# Antibody Fv variants against the NrdR ATP-cone domain

The target is the ATP-cone domain of the transcriptional repressor NrdR from Fusobacterium nucleatum subsp. nucleatum.

Target sequence: IYVVKKDNRRVKYDREKLLRGLTFATAKRNVSREELDKIITDIERSLQNSLISEISSKDLGEKVLEKLRELDQVAYVRFASVYKEFDDIKS

Starting Fv, numbered sequentially along each chain: VH: QVQLQQSGPRLVRPSQTLSLTCAISGDSISNEIYQWSWIRQSPSRGLEWLGRTAYFKEWNNDYAVSVKSRITVNPDTSRNQFTLQLNSVTPEDTALYYCARLDRLELAFDIWGQGTLVTVSS VL: QSALTQPASVSGSPGQSITISCTGTSSGGVYIDVVSWYQQHPDKAPKVLLYEVSKRPSGVSSRFSGSKSGNTASLTISGLQAEDQADYHCSSYGSGFKIVFGGGTKLTVL

Predicted complex (target, then binder):
């Protein structure tokens, strides 16, 4: 599956890049590794079940932000501030 | 220890471009923990965030809506510095300009430059 | 018009406690949980006092404390000293995850 960037570049989906972003956003928060793994697994399952080959980086970021908003508000702001293109529509 | 050293002209004519430089010592501008911002201060508007550049896998910029059409913030990794370019200035752009480092974990500006007073006048 | 509102000035006598408020406007989209506070003496750059509402960086006196209630963050200075006379600014993220500052509060030590 590919992630389509705001400038239309196509980049292969990278689980490790996503995990590093989540790990950074949740540093020193009460969020377990199991909770992070579940977020990623739930997103990957959603993408597989929809049979899509491409997702915009904005749509991927929104899926992550939905999970983080339920989990930890500080982590949510940290992630959004790094991945602002995920939230450009709300500006 | 990390320091931000500002430089640039103190007087700019209306309609010209205001350009300032912030040199970073003691850390890398590419450190993914930090974001690098310009903030200005005037009696009429107080502290006003203008924009930032930050590296996380790639360079990302974001700007305040009020200046978005006129501003560019550029990193220079070879010189470990970042610049402010503000086009088409008016006397309303007269202010004390700061560069500042934001810690992404604290979501706060933990290091500031000393400030540069820029006057926009004929 | 800032998305964060502070009183223009507050005053107190040495030894007293004072509180400075920082309130998000209803339309501002402010994330009160990540408010930070800065102290600024005349002709000096701001210095961070608190982040994430109530956390103190290393080297900041425990006389500075923070709290929140609803859409308002508060900075409390206990045991007020002459050196506390300064401007105090709050900051957070607002709409579009842009940085916003309050208008600032001038603290006078009587």
């Amino acid at each position: 599956i590919y992630v389509v960037k705001k400038d239309n570049r196509r980049v292969k989906y990278d689980r490790e890049k996503l995990l590093r972003g989540l790990t950074f956003a949740t540093a020193k928060r009460n969020v377990s590794r199991e909770e992070l793994d579940k977020i990623i697994t739930d997103i990957e399952r959603s993408l597989q079940n929809s049979l899509i080959s491409e997702i915009s980086s904005k749509d991927l970021g929104e899926k992550v932000l939905e999970k983080l908003r339920e989990l930890d508000q500080v982590a949510y702001v940290r992630f959004a501030s790094v991945y602002k293109e995920f939230d450009d529509i709300k500006s | 220890q990390v320091q931000l050293q500002q430089s640039g002209p103190r007087l700019v004519r209306p309609s010209q471009t205001l350009s300032l430089t912030c040199a970073i010592s003691g850390d890398s501008i590419s450190n993914e923990i930090y974001q690098w911002s310009w903030i200005r201060q005037s009696p009429s508007r107080g502290l006003e965030w203008l924009g930032r550049t930050a590296y996380f896998k790639e360079w990302n910029n974001d700007y305040a809506v009020s200046v978005k059409s006129r501003i560019t913030v550029n990193p220079d990794t070879s010189r470990n510095q970042f610049t402010l370019q503000l086009n088409s200035v008016t006397p309303e752009d007269t202010a004390l300009y700061y560069c500042a480092r934001l810690d992404r974990l604290e979501l706060a500006f933990d290091i500031w430059g000393q400030g540069t007073l820029v006057t926009v006048s004929s | 018009q800032s998305a964060l509102t502070q009183p223009a000035s507050v005053s107190g006598s040495p030894g007293q406690s004072i509180t400075i408020s920082c309130t998000g406007t209803s339309s501002g989209g402010v994330y009160i949980d990540v408010v930070s506070w800065y102290q600024q003496h005349p002709d000096k750059a701001p210095k961070v006092l608190l982040y994430e509402v109530s956390k103190r960086p290393s080297g900041v006196s425990s006389r500075f404390s923070g709290s929140k209630s609803g859409n308002t963050a508060s900075l409390t200075i206990s045991g007020l000293q002459a050196e506390d006379q300064a401007d105090y600014h709050c900051s957070s993220y607002g709409s579009g995850f842009k940085i916003v500052f309050g208008g600032g509060t001038k603290l006078t030590v009587l």

Every structure and binding outcome described here is computed rather than measured.

## Trial 1: heavy R104K + heavy L105E

Heavy R104K + L105E scores about level with the starting design, which remains the template. In CDR-H3, lysine keeps the arginine's packing against target F24 and V82. Glutamate retains the backbone hydrogen bond to target R78 but exchanges the leucine's packing on F24 and R78 for a salt bridge to K28, a gain that may offset the loss.

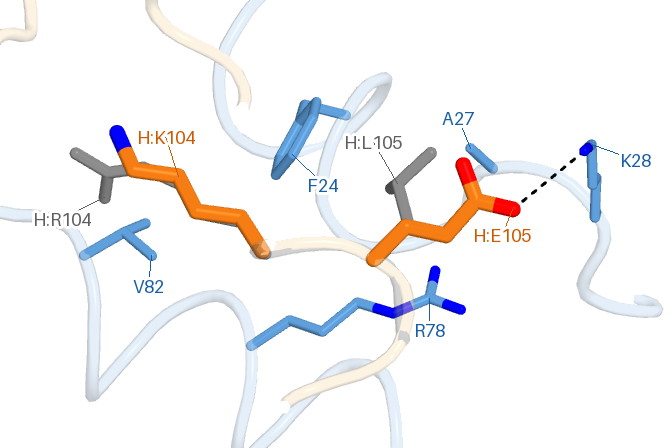
Heavy R104K + L105E near target F24, K28, R78 and V82, with old side chains gray, new ones orange and target residues blue. Each close-up shows one of several predicted models, with close polar atoms joined by dashes; only those that persist from model to model count as bonds in the text.

## Trial 2: heavy E32L + light F97R

Heavy E32L + light F97R is strongly disfavored by the calculation. In the template, heavy E32 only grazes target F24, while light F97 in CDR-L3 rests against target Y76 and A80. Putting a charge on that nonpolar patch is a plausible cause, but the variant cannot be placed reliably, so its contacts are unknown.

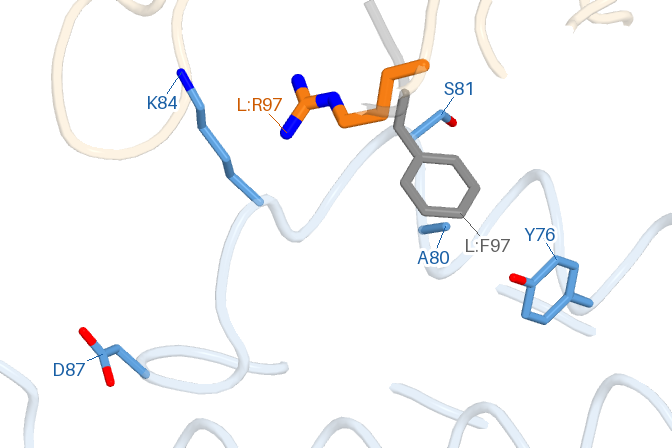
Light F97R with target Y76, A80 and K84.

## Trial 3: light K55Y + light G96Y

Light K55Y + G96Y is predicted to diminish binding. Light Y55 removes a positive charge near target R29 but finds no lasting contact. Light Y96 reaches target I89 and K90, where glycine only brushed S91, while light Y93 loses target S81. The added ring may disturb CDR-L3, although the two mutations are not separated.

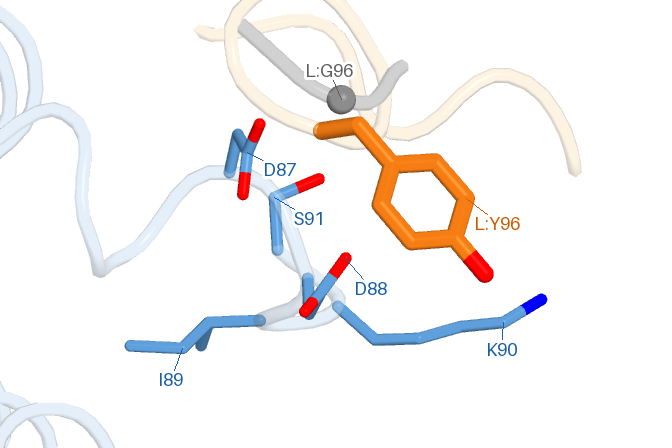
Light G96Y beside target I89, K90 and S91.

## Trial 4: heavy K57F + light G96N

The calculation favors heavy K57F + light G96N, and this variant becomes the template. In CDR-H2, lysine lay against target K17 with its charge close to R20. Phenylalanine packs against both, presumably using their long aliphatic stems without the repulsion. Light N96 makes no stable contact, so the heavy mutation is the likelier contributor.

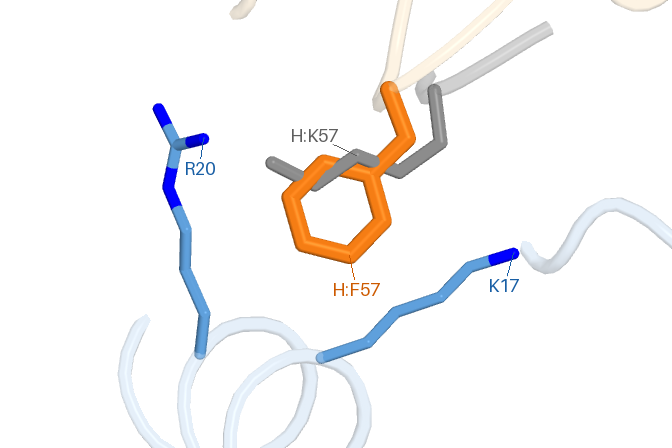
Heavy K57F with target K17 and R20.

## Trial 5: heavy I33L + heavy L105V

Heavy I33L + L105V leaves predicted binding essentially unchanged and is not kept. Either residue at heavy 33 only skims target F24. The shorter valine keeps the backbone hydrogen bond to target R78 but packs against A27 instead of F24 and R78. New polar links, from heavy Q35 to target S81 and light E52 to target R78, may compensate.

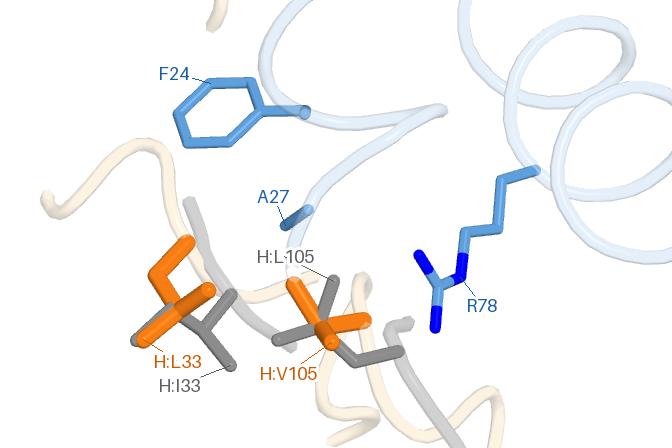
Heavy I33L + L105V around target F24, A27 and R78.

## Trial 6: heavy I33L + light E52S

Heavy I33L + light E52S is inferior by the score. Heavy L33 now meets target F24, but serine in CDR-L2 loses the glutamate's salt bridge to target R29 and its contact with V74, and the Fv shifts on the target. Since heavy I33L was tolerated in trial 5, loss of the glutamate is the more probable cause.

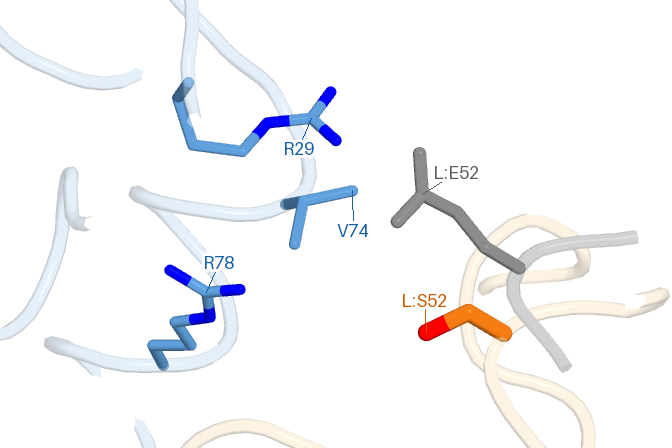
Light E52S near target R29, V74 and R78.

## Trial 7: heavy F57E + light V34I

Heavy F57E + light V34I is neither favored nor disfavored, so the template stands. Glutamate forms salt bridges with target K17 and R20, the residues on which phenylalanine packed. This basic patch appears to accept either an acid or an aromatic ring. In CDR-L1, isoleucine covers target V74 and V77 as valine did.

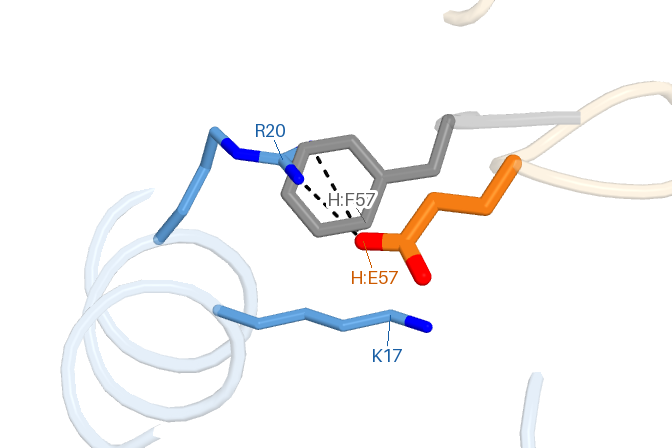
Heavy F57E with target K17 and R20.

## Trial 8: heavy F57Y + heavy E58D

With heavy F57Y + E58D, the score holds about steady and the template is retained. Tyrosine preserves the ring's contacts with target K17 and R20. Aspartate, one carbon shorter than glutamate, loses the salt bridge to target K5. Keeping a negative charge near the target's lysines may soften that loss.

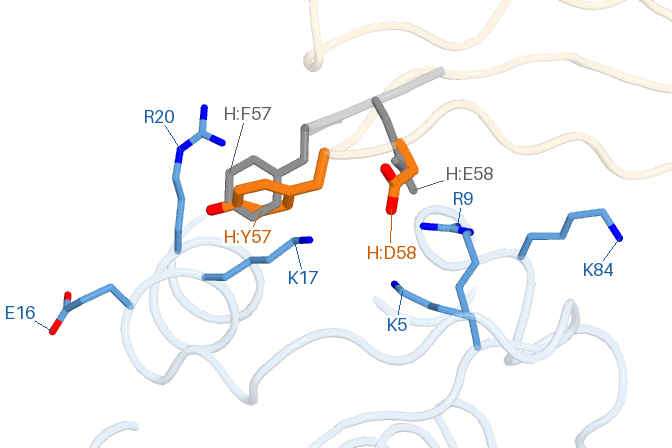
Heavy F57Y + E58D among target K5, R9, K17 and R20.

## Trial 9: heavy F57Y + heavy L107N

The calculation disfavors heavy F57Y + L107N. Tyrosine stays on target K17 and trades packing on R20 for a hydrogen bond to D14. In CDR-H3, asparagine gives up the leucine's packing against target V77 and R78. The tyrosine was tolerated in trial 8, which suggests that the cost lies in making heavy 107 polar.

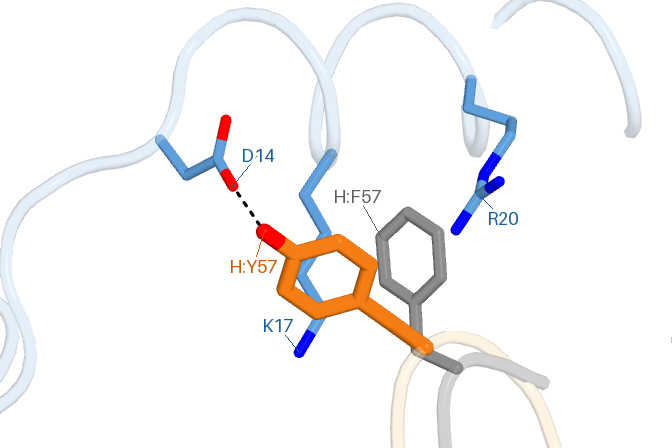
Heavy F57Y beside target D14, K17 and R20.

## Trial 10: heavy A54G + light N96G

Heavy A54G + light N96G is superior by the score and is carried forward. Light 96 returns to its starting glycine, going from no stable contact to a marginal one with target D87. Heavy 54 holds no lasting contact before or after. The contacts do not explain this gain.

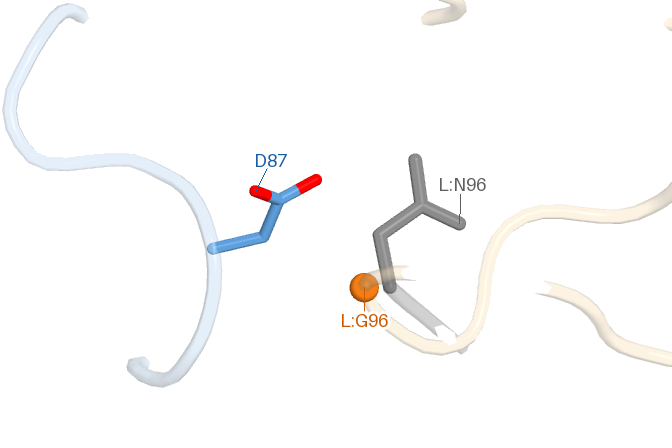
Light N96G near target D87.

## Trial 11: light V34L + light E52A

Light V34L + E52A is predicted to diminish binding sharply. Leucine maintains the valine's contacts with target V74 and V77, whereas alanine loses both the salt bridge to target R29 and the packing on V74. Together with trial 6, this points to light E52 as important, though leucine may add to the penalty.

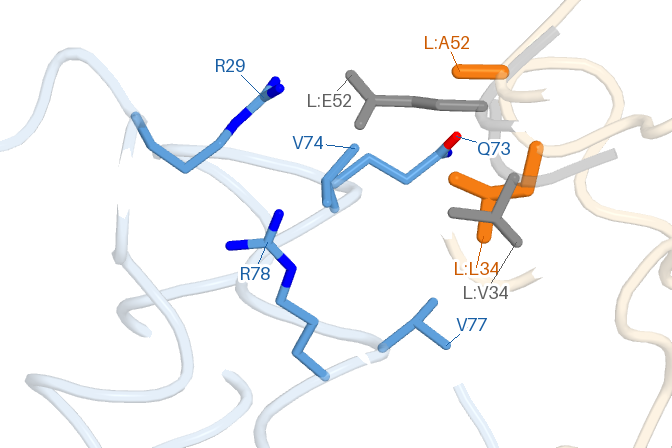
Light V34L + E52A with target R29, V74 and V77.

## Trial 12: light D33Q + light P57A

Light D33Q + P57A makes no appreciable difference to the score and is not adopted. Glutamine lies against target Q73 as aspartate did and adds a hydrogen bond, which may be worth little in competition with water. Neither residue at light 57 steadily engages the target.

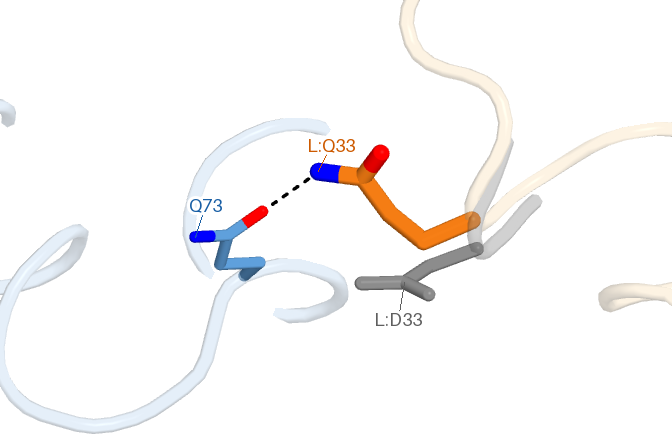
Light D33Q beside target Q73.

## Trial 13: heavy Q35S + heavy N60G

Heavy Q35S + N60G is predicted to boost binding and becomes the template. Serine loses the glutamine's hydrogen bond to the target S81 backbone, and glycine grazes target E85 and F86 where asparagine grazed V82 and K84.

The gains appear at other residues. Heavy R52 picks up a bond to the target S81 backbone and a salt bridge to E85, and heavy E58 packs against target F86. The smaller side chains may make room for this stretch of the target, but neither mutation can be credited alone.

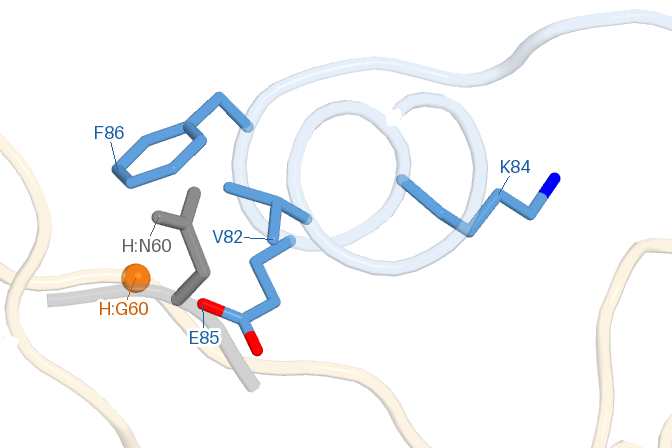
Heavy N60G with target V82, K84, E85 and F86.

## Trial 14: heavy G60I + light F97N

By the score, heavy G60I + light F97N is inferior to the template. Isoleucine adds packing on target V82 and K84, but the Fv moves and two salt bridges break: heavy R52 to target E85 and heavy E58 to target R9. Light F97 spanned target Y76, A80, I89 and S91, of which asparagine keeps only A80. Both the added bulk and the lost ring could contribute.

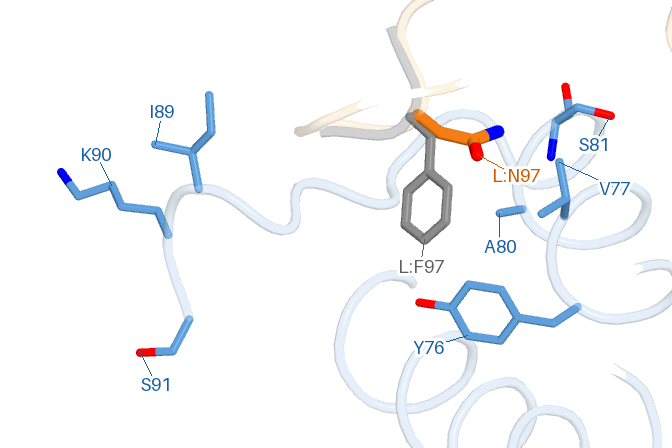
Light F97N among target Y76, A80, I89 and S91.

## Trial 15: heavy F56Y + heavy R104K

Heavy F56Y + R104K is disfavored by the calculation. Tyrosine keeps target G21 and V82 but loses F24 and F86, suggesting that a hydroxyl fits this nonpolar site poorly. Lysine holds target F24 but loses V82 and the salt bridge to E85. That bridge was absent in trial 1, which may be why lysine was tolerated there.

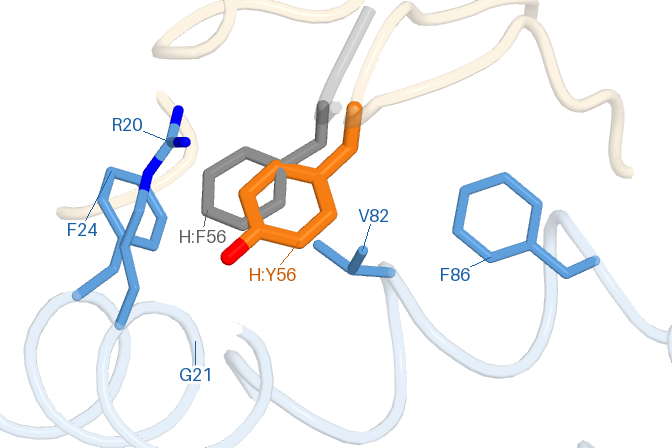
Heavy F56Y with target G21, F24, V82 and F86.

## Trial 16: heavy R104E + heavy L105I

Predicted binding diminishes with heavy R104E + L105I. Glutamate stays on target F24 but loses V82 and cannot pair with the acidic E85, which also loses its contacts with heavy N61 and D62. Isoleucine keeps target F24 and the backbone bond to R78, but not the leucine's packing on A27 and R78. Charge reversal and altered branching may each carry a cost.

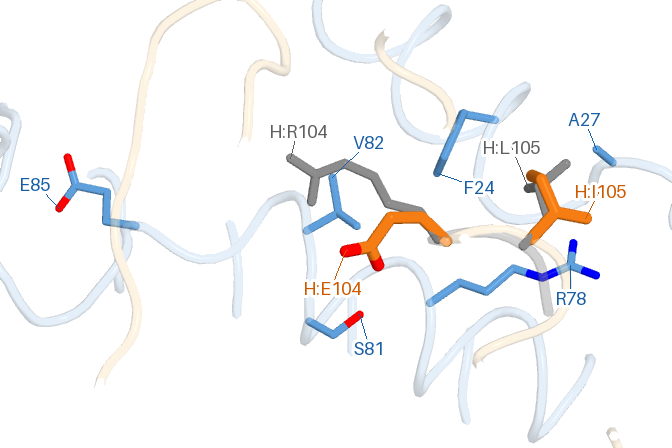
Heavy R104E + L105I near target F24, A27, R78, V82 and E85.

## Trial 17: heavy E58Y + light V34I

Heavy E58Y + light V34I gives an inferior score. Tyrosine hydrogen-bonds to target K17 and touches S91, but forfeits the glutamate's salt bridges to K5 and R9 and its packing on F86. Light I34 still covers target V74 and V77 and was tolerated in trial 7, so the missing acid is the likelier cause.

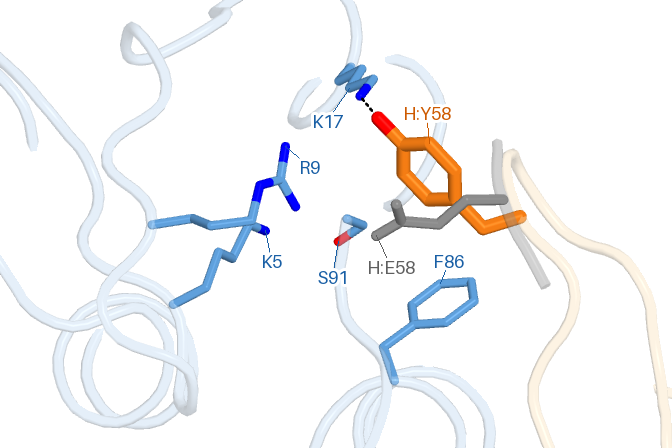
Heavy E58Y among target K5, R9, K17, F86 and S91.

## Trial 18: heavy E58A + light Y93S

The calculation disfavors heavy E58A + light Y93S. Alanine removes the salt bridges to target K5 and R9 and hardly reaches F86. In CDR-L3, serine loses the tyrosine's packing on target V77 and S81. Heavy F56 and light F97 also shed contacts, so the two truncations may loosen their surroundings as well.

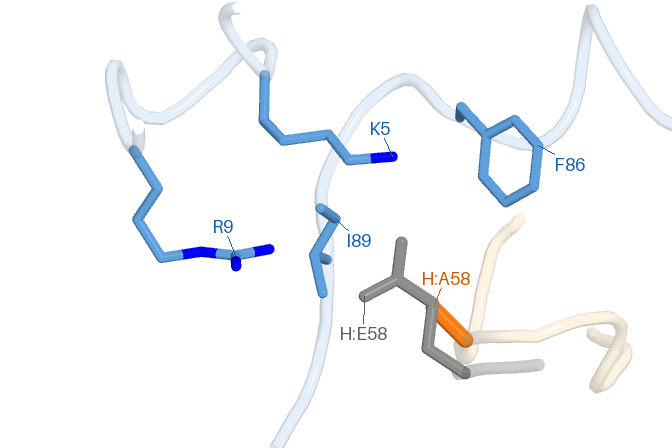
Heavy E58A with target K5, R9 and F86.

## Heavy Q35S + A54G + K57F + N60G

The best design is the template from trial 13, which is far superior to the start by the score and has a confidently predicted interface. It carries heavy Q35S + A54G + K57F + N60G with the starting light chain.

Final sequence: VH: QVQLQQSGPRLVRPSQTLSLTCAISGDSISNEIYSWSWIRQSPSRGLEWLGRTGYFFEWGNDYAVSVKSRITVNPDTSRNQFTLQLNSVTPEDTALYYCARLDRLELAFDIWGQGTLVTVSS VL: QSALTQPASVSGSPGQSITISCTGTSSGGVYIDVVSWYQQHPDKAPKVLLYEVSKRPSGVSSRFSGSKSGNTASLTISGLQAEDQADYHCSSYGSGFKIVFGGGTKLTVL

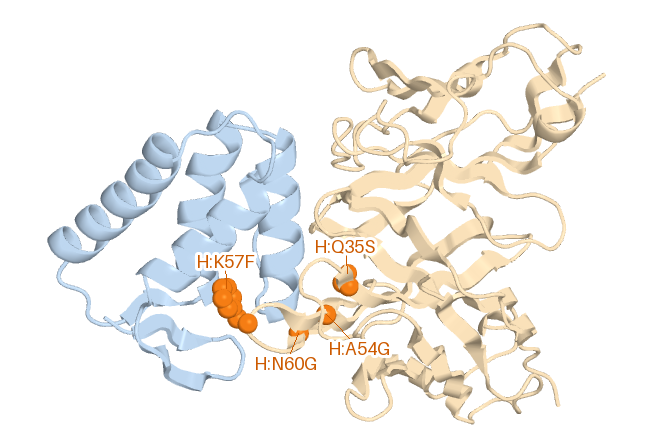
The final complex, with the target pale blue, the binder pale orange and side chains that differ from the start as orange spheres.

## What the target wants from a binder

The predictions favor nonpolar and aromatic side chains over the target's helices. Heavy F56 covers target G21, F24, V82 and F86, while heavy L107 and light Y31, V34 and Y93 gather around target V77. Light F97 extends this cover to target Y76 and A80. Heavy 105 is more permissive, keeping its backbone bond to target R78 with every side chain tried.

Around this core they favor complementary charges: light E52 against target R29, an acid at heavy 58 near target K5 and R9, and heavy R52 and R104 against target E85. Heavy 57, facing target K17 and R20, appears better served by a ring or an acid than by lysine. Small residues at heavy 35, 54 and 60 accompany predicted gains, although each was tested only alongside another mutation.

The calculations argue against removing the acids at light 52 and heavy 58, reversing the charge at heavy 104, adding bulk at heavy 56 or 60, and placing polar side chains at heavy 107 or light 97, or a small one at light 93. These cautions are likewise inferred from paired mutations.